# Mutating a nanobody against the epoxyqueuosine reductase QueH

The target was QueH from Candidatus Komeilibacteria: MVKNQEKMLLHTCCAPCAIFVVQQLVEHYDLTIFFYNPNIQPDQEYQKRKAEVVNWAQKINIKIVESDYDVASWQQIINGHEDDHEGGGRCSLCFQLRLSKTAEYAQQHNYDIFTTTMSISPHKNAVVLNGIGEQASKEWQIKYLPADWKKQDGFKKAVVLSKEANFYRQDYCGCLYSLQESKSRRTLKEKYEII

The starting binder was a 117-residue nanobody (VHH): QVQLQESGGGLVQAGGSLRLSCKASGIPSNIKTMTWYRQAPGKERELVALIFFEDRTYTVDSVKGRFTISRDNVQNTVYLEMNNLKPEDTAVYYCNAFSFRRRQAYWGQGTQVTVSS

Predicted complex (target, then binder):
Amino acid sequence: MVKNQEKMLLHTCCAPCAIFVVQQLVEHYDLTIFFYNPNIQPDQEYQKRKAEVVNWAQKINIKIVESDYDVASWQQIINGHEDDHEGGGRCSLCFQLRLSKTAEYAQQHNYDIFTTTMSISPHKNAVVLNGIGEQASKEWQIKYLPADWKKQDGFKKAVVLSKEANFYRQDYCGCLYSLQESKSRRTLKEKYEII
Amino acid sequence: QVQLQESGGGLVQAGGSLRLSCKASGIPSNIKTMTWYRQAPGKERELVALIFFEDRTYTVDSVKGRFTISRDNVQNTVYLEMNNLKPEDTAVYYCNAFSFRRRQAYWGQGTQVTVSS
Repeated sequence: MVKNQEKMLLHTCCAPCAIFVVQQLVEHYDLTIFFYNPNIQPDQEYQKRKAEVVNWAQKINIKIVESDYDVASWQQIINGHEDDHEGGGRCSLCFQLRLSKTAEYAQQHNYDIFTTTMSISPHKNAVVLNGIGEQASKEWQIKYLPADWKKQDGFKKAVVLSKEANFYRQDYCGCLYSLQESKSRRTLKEKYEII
Repeated sequence: QVQLQESGGGLVQAGGSLRLSCKASGIPSNIKTMTWYRQAPGKERELVALIFFEDRTYTVDSVKGRFTISRDNVQNTVYLEMNNLKPEDTAVYYCNAFSFRRRQAYWGQGTQVTVSS
């Protein structure tokens, strides 16, 4: 029985990226999933990913907060960066938006600490993500747990768990600009999974 | 009015050095994340370097060891020290600031760097 554990808000991009991370955290924290991903488009893809996270969280009895789908805010921030390579400048701005919102919510709703599933992805730089998370921690005065979830084969383990759970297999990070880039790469890198 | 003003660009021979500056005005003095980007003609804009709270930094592999980002909080200015410049570093360099409280991004107009072989 978990008691007296810190309340953690876990920013979650999708069920495949979260399943391994939740396993690492659930015995140490009173965990709540925070779904805030205005970058996911089109709306049908957003609803599909959100529904999967919600259904999965219910099955494993983990609390979930569904935040805004404020696409307009995301579009304003990445304006002029539509053609940036994945993992570059557009993604850095996207991370800053999502982690700032997570830290704000955590502070306003009396969470003790926050973190993110995003560093499970081989396409997302953990140094950049953790720098942004620590910046958000200072701005909102809320603790941040830095992590690189892909270490010690974390990405492979997430893939295995995702297949066992029969999760929807995503082929791009969720934004339409990364989708265009992903399709160009897929014929050359068939094993490549984008989260 | 919010402004980011880049300066320090110019023409330099390969192997040379330049120091870019980005002075912020009209933005809260505690801007926490500052970023340098660059865009070569006909190419996509790319991330170059970021600086976070307490001067923690990240620099992309293509310029690592040659470029250094730094900050002067008194002057509200961010720098990009560029050494051992190569023709492929030729680009317009842009400064960006992200406000975590406002969740807004601000951009400068850019400064041209041209590296001749």

The site on QueH was mostly helical. One stretch included Q96, L97, S100, K101 and E104, another ran from V127 to W140, and loop residues such as H81 and N125 also took part. Numbering is sequential along each chain and follows no antibody scheme.

Nothing was measured in a lab: the structures were computed, and each effect was judged from a model's assessment of the interface. Each candidate was compared with its parent, the best design up to that point.

## F52L+Y58F+R101Q

The first candidate combined F52L+Y58F in CDR2 with R101Q in CDR3, and its predicted binding was far weaker. Binder F52 had rested against target G131 and I132, whereas leucine traded I132 for Q135. Binder Y58 had hydrogen-bonded to target N125 and lain along V127 and V128; without the hydroxyl, it kept only V128. Glutamine at binder position 101 lost arginine's salt bridge and hydrogen bond to target E139 and scarcely reached W140.

All three positions gave something up, so the blame could not be assigned to one. The starting design remained the parent.

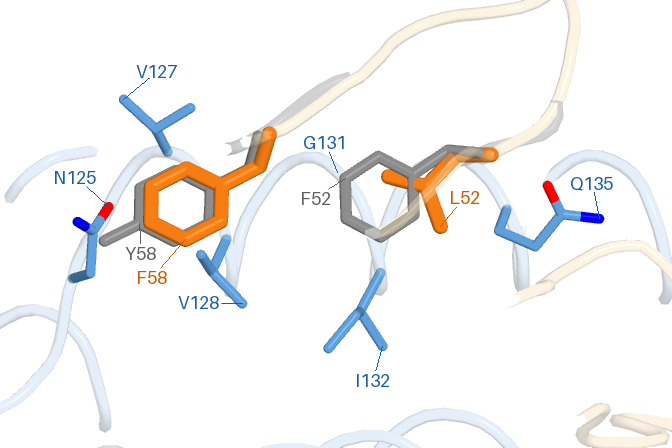
Binder mutations F52L+Y58F, with old side chains in gray, new ones in orange, and target N125, V127, V128, G131, I132 and Q135 in blue. Here and below, any dashes link polar atoms that lie close in one sampled model; some don't hold up in repeat predictions, and the text doesn't count them.

## P28I+S29F+F53Y

With P28I+S29F in CDR1 and F53Y in CDR2, the candidate came out behind in the prediction and was dropped. Binder positions 28 and 29 had no consistent contact with the target before or after. Tyrosine at 53 kept its backbone hydrogen bond to target Q135 and its contact with K138, but no longer packed against Q135. That loss may have mattered, or the CDR1 mutations may have altered the loop's shape.

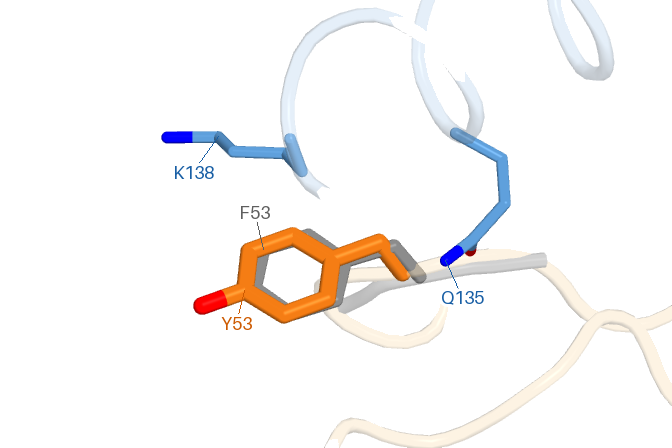
Binder mutation F53Y beside target Q135 and K138.

## F100L

F100L, in CDR3, left predicted affinity about the same, and the parent was retained. The phenylalanine had spanned both helical stretches, touching target Q96, S100, I132, Q135, A136 and E139. Leucine kept S100, Q135 and A136, along with the backbone hydrogen bond to S100, while binder F98 picked up target L93. A smaller hydrophobic side chain apparently sufficed here, despite the ring's broad reach.

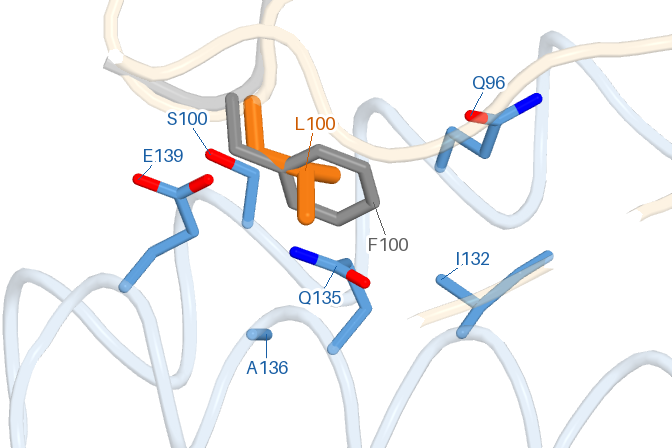
Binder mutation F100L among target Q96, S100, I132, Q135, A136 and E139.

## N30S+K32A+R103H

Predicted affinity increased when N30S+K32A in CDR1 was combined with R103H in CDR3, and this candidate became the parent. Binder position 30 only grazed the target in either form. Alanine at 32 gave up lysine's salt bridge to target E139 and the backbone hydrogen bond to Q135.

Binder R103 had formed a salt bridge with target E104, but had also held its positive charge near target K101. Histidine, which is usually neutral, hydrogen-bonded to target S100 and E104 while still lying against K101. Nearby, binder F98 gained contact with target S100, and the backbone of binder F100 gained a hydrogen bond to target W140. Relief of charge repulsion was a plausible explanation, but none of the three mutations was tested alone.

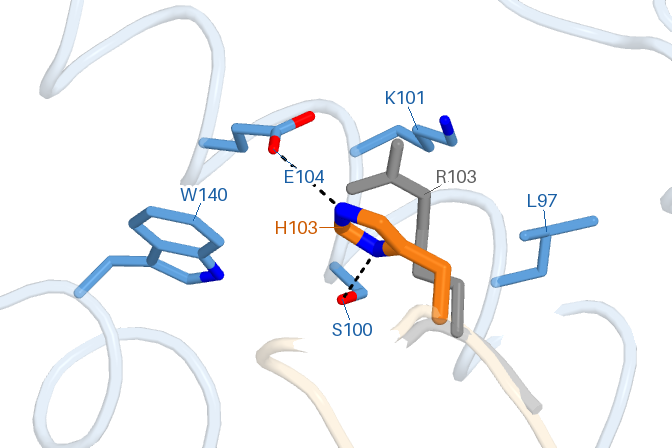
Binder mutation R103H with target L97, S100, K101, E104 and W140.

## F98V

The CDR3 mutation F98V put the candidate far behind in the prediction, so it was discarded. In the parent, the ring lay across target Q96, L97 and S100. With valine, the binder could not be placed reliably, leaving no new contacts to interpret. A short, branched side chain probably could not cover that helical surface.

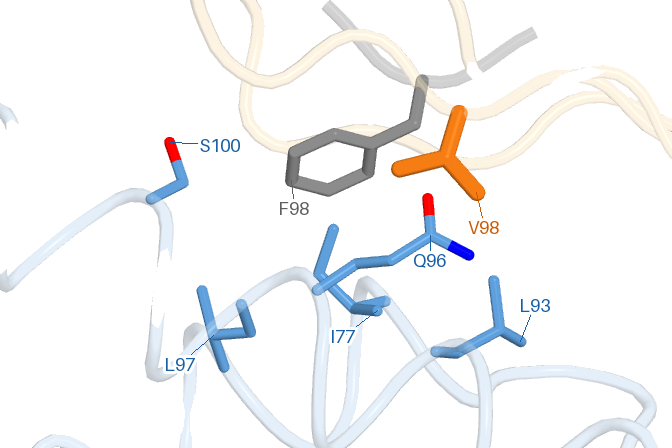
Binder mutation F98V near target I77, L93, Q96, L97 and S100.

## F52D

Predicted binding was much weaker with F52D in CDR2, and the parent stayed. Binder F52 had covered target G131 and I132, where glycine's lack of a side chain lets a ring approach the helix closely. The aspartate candidate had no dependable bound arrangement. It likely both lost that packing and put a charge against a nonpolar patch.

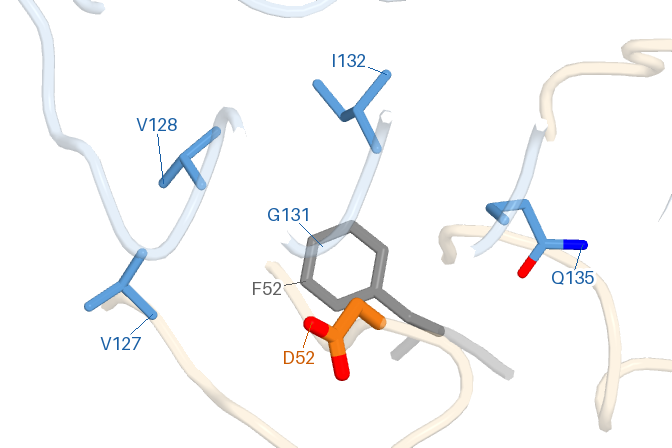
Binder mutation F52D with target V127, V128, G131, I132 and Q135.

## R101S

R101S, in CDR3, came out about level in the prediction and was not adopted. Arginine had made a salt bridge to target E139, hydrogen-bonded to its backbone and leaned on W140. Serine merely touched E139. The lost interactions seemed to be worth little overall, perhaps because water competes well for such charged groups. This also suggested, without proving it, that the first candidate had suffered mainly from its CDR2 mutations.

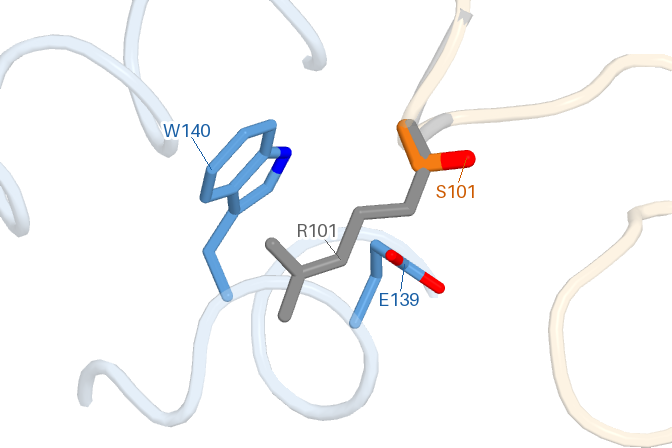
Binder mutation R101S next to target E139 and W140.

## L50R

With L50R in CDR2, predicted affinity decreased sharply, and the mutation was rejected. Leucine had only brushed target S92, yet the arginine candidate could not be docked with confidence. The old contact did not explain so large an effect. One possibility was that a long, charged side chain had no room between the two proteins.

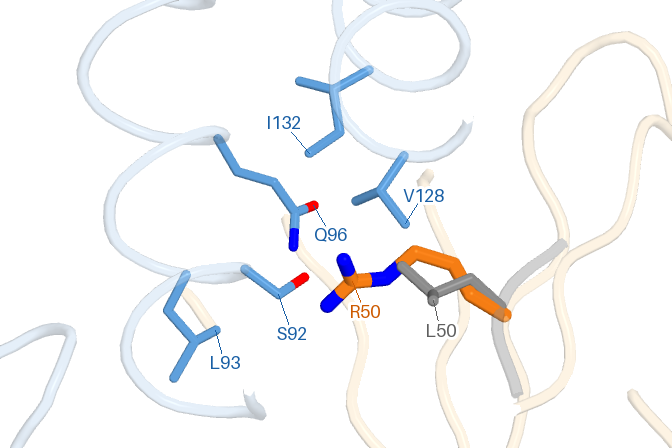
Binder mutation L50R, overlaid on the parent's pose, with target S92, L93, Q96, V128 and I132.

## F98L

F98L, in CDR3, made predicted binding far weaker and was not kept. As with valine, the parent's packing against target Q96, L97 and S100 gave way to an uncertain placement of the binder. Leucine had been tolerated at binder position 100, but here hydrophobicity alone appeared insufficient. The ring's size or flat shape probably mattered.

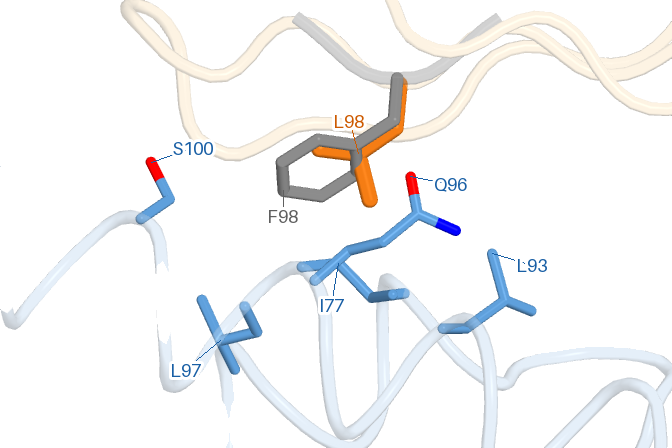
Binder mutation F98L alongside target I77, L93, Q96, L97 and S100.

## R56K

Predicted affinity was essentially unchanged by R56K in CDR2, so the parent kept its arginine. Both side chains formed a salt bridge with target E134. Lysine's amine seemed to serve that acidic residue as well as arginine's guanidinium group did.

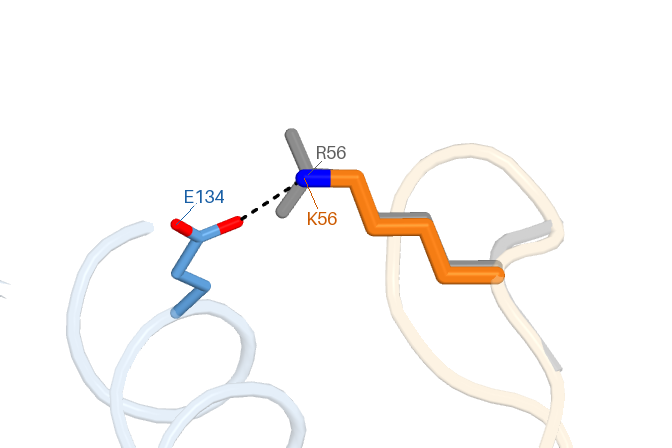
Binder mutation R56K beside target E134.

## L50P+R56M+R101F

The candidate carrying L50P+R56M in CDR2 and R101F in CDR3 fell far behind in the prediction and was set aside. No trustworthy complex emerged. The mutations removed the charges that had paired with target E134 and E139, and replaced the leucine near target S92 with proline, which can distort a beta strand. Since serine had been tolerated at binder position 101, losing that charge alone was an unlikely cause, though a bulky ring there could have had its own cost.

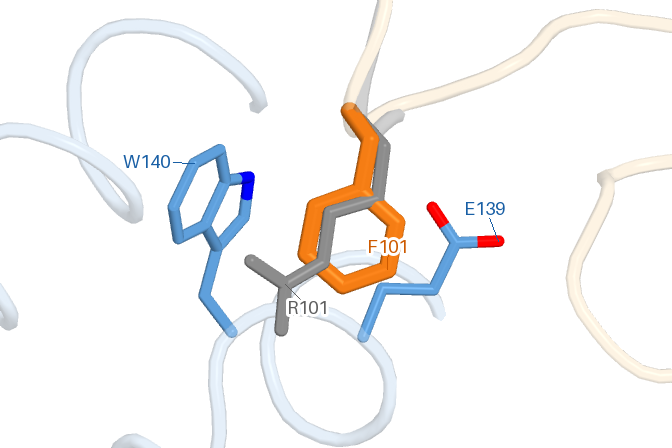
Binder mutation R101F with target E139 and W140.

## A32Y+F98P+H103D

Combining A32Y in CDR1 with F98P+H103D in CDR3 greatly decreased predicted affinity, and the parent stood. The binder's position on the target was again uncertain. Proline removed the ring at 98, aspartate put a negative charge where histidine had bonded to target E104, and tyrosine added bulk where alanine had skimmed target Q135. The earlier F98 mutations suggested that losing the ring could have been enough by itself.

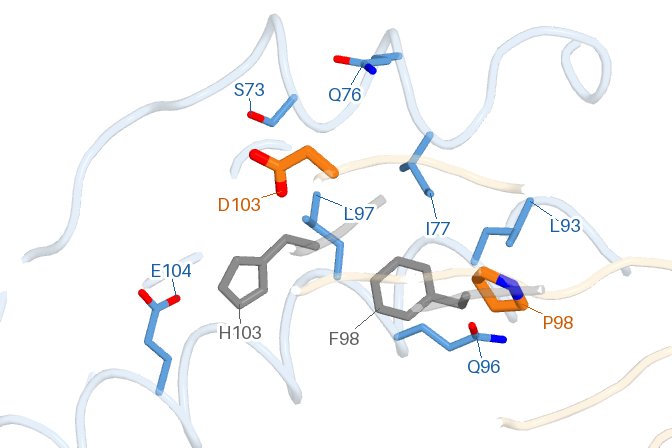
Binder mutations F98P+H103D with target S73, Q76, I77, L93, Q96, L97 and E104.

## T33V

T33V, in CDR1, came out ahead in the prediction and was carried forward. Threonine had touched target Q96 and hydrogen-bonded to it. Valine, similar in shape but with a methyl in place of the hydroxyl, lost the bond and packed against both Q96 and Q135. A hydrogen bond at an interface must repay the cost of shedding water, and here nonpolar packing may have been the better trade.

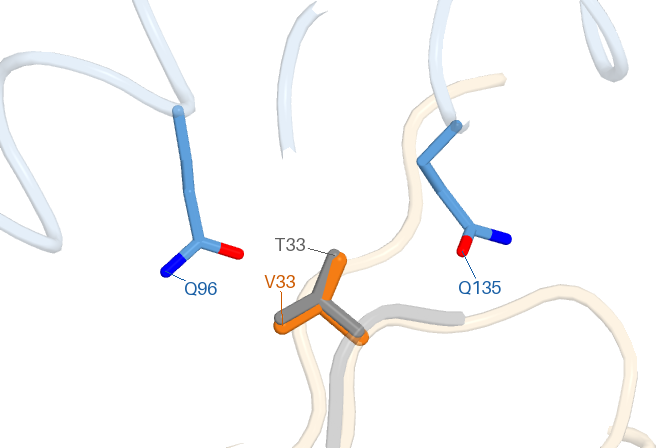
Binder mutation T33V with target Q96 and Q135.

## H103V

Predicted binding was weaker after H103V in CDR3, so histidine stayed. Valine touched only target K101 and could not make histidine's hydrogen bonds to S100 and E104. The changes spread: binder F98 lost target L97 and S100, and binder F100 lost its backbone bond to target W140. New contacts from binder L47 to target G88 and from binder F98 to target I77 evidently did not compensate. Histidine may have helped seat the whole CDR3 loop.

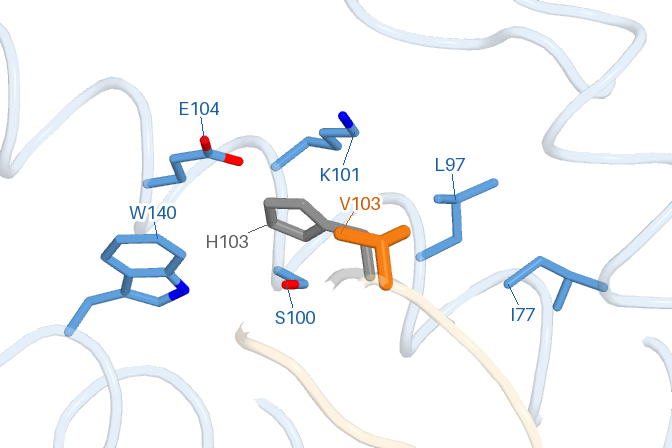
Binder mutation H103V with target I77, L97, S100, K101, E104 and W140.

## I31T

With I31T in CDR1, predicted affinity increased, and the mutation was kept. In the parent, the backbone of I31 had hydrogen-bonded to target Q135. Threonine instead lay against target E139, and the backbone of binder S30 took over the bond to Q135. Meanwhile, binder F100 lost contact with target Q96, and binder R101 lost its salt bridge to target E139. CDR1 may have settled more favorably, but the contacts alone did not clearly explain the gain.

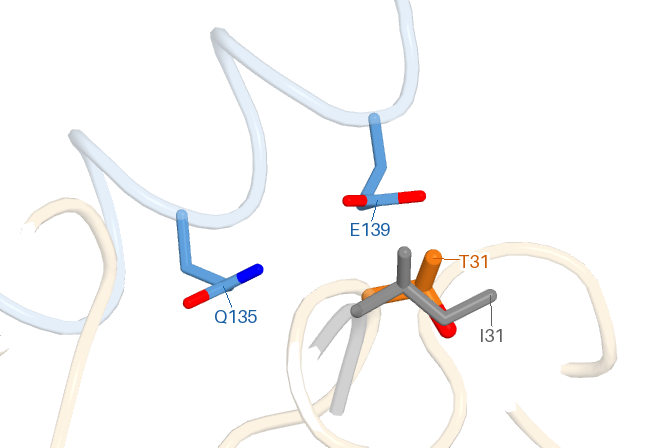
Binder mutation I31T near target Q135 and E139.

## N30S+I31T+K32A+T33V+R103H

The best design overall carried these five mutations and came out far ahead of the start in the prediction, with a confidently modelled interface.

Its sequence was: QVQLQESGGGLVQAGGSLRLSCKASGIPSSTAVMTWYRQAPGKERELVALIFFEDRTYTVDSVKGRFTISRDNVQNTVYLEMNNLKPEDTAVYYCNAFSFRRHQAYWGQGTQVTVSS

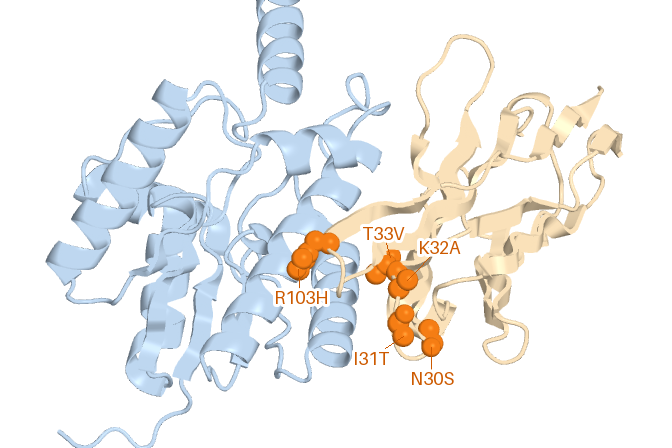
The whole final complex, with the target in pale blue, the binder in pale orange, and side chains that differ from the start as orange spheres.

## What the predictions favored

The clearest preference was for phenylalanine at binder position 98, against target Q96, L97 and S100. The predictions also favored keeping binder F52 over target G131 and I132. Binder F53 and Y58 extended the aromatic surface, though neither was mutated alone, and framework residues Y37, R45 and W107 met target H81 but went untested.

At binder position 103, histidine was favored, plausibly because it could hydrogen-bond to target S100 and E104 without repelling K101. In CDR1, the predictions preferred a small polar threonine at 31 and a nonpolar valine at 33. Other binder positions had latitude: 100 accepted leucine, 101 accepted serine, and 56 took either arginine or lysine opposite target E134.

The changes to avoid, by these predictions, were smaller aliphatic side chains at binder position 98, aspartate at 52, arginine at 50 and valine at 103. Overall, the modelled site favored well-fitted rings and uncharged hydrogen-bonding groups, while salt bridges to target E139 appeared dispensable.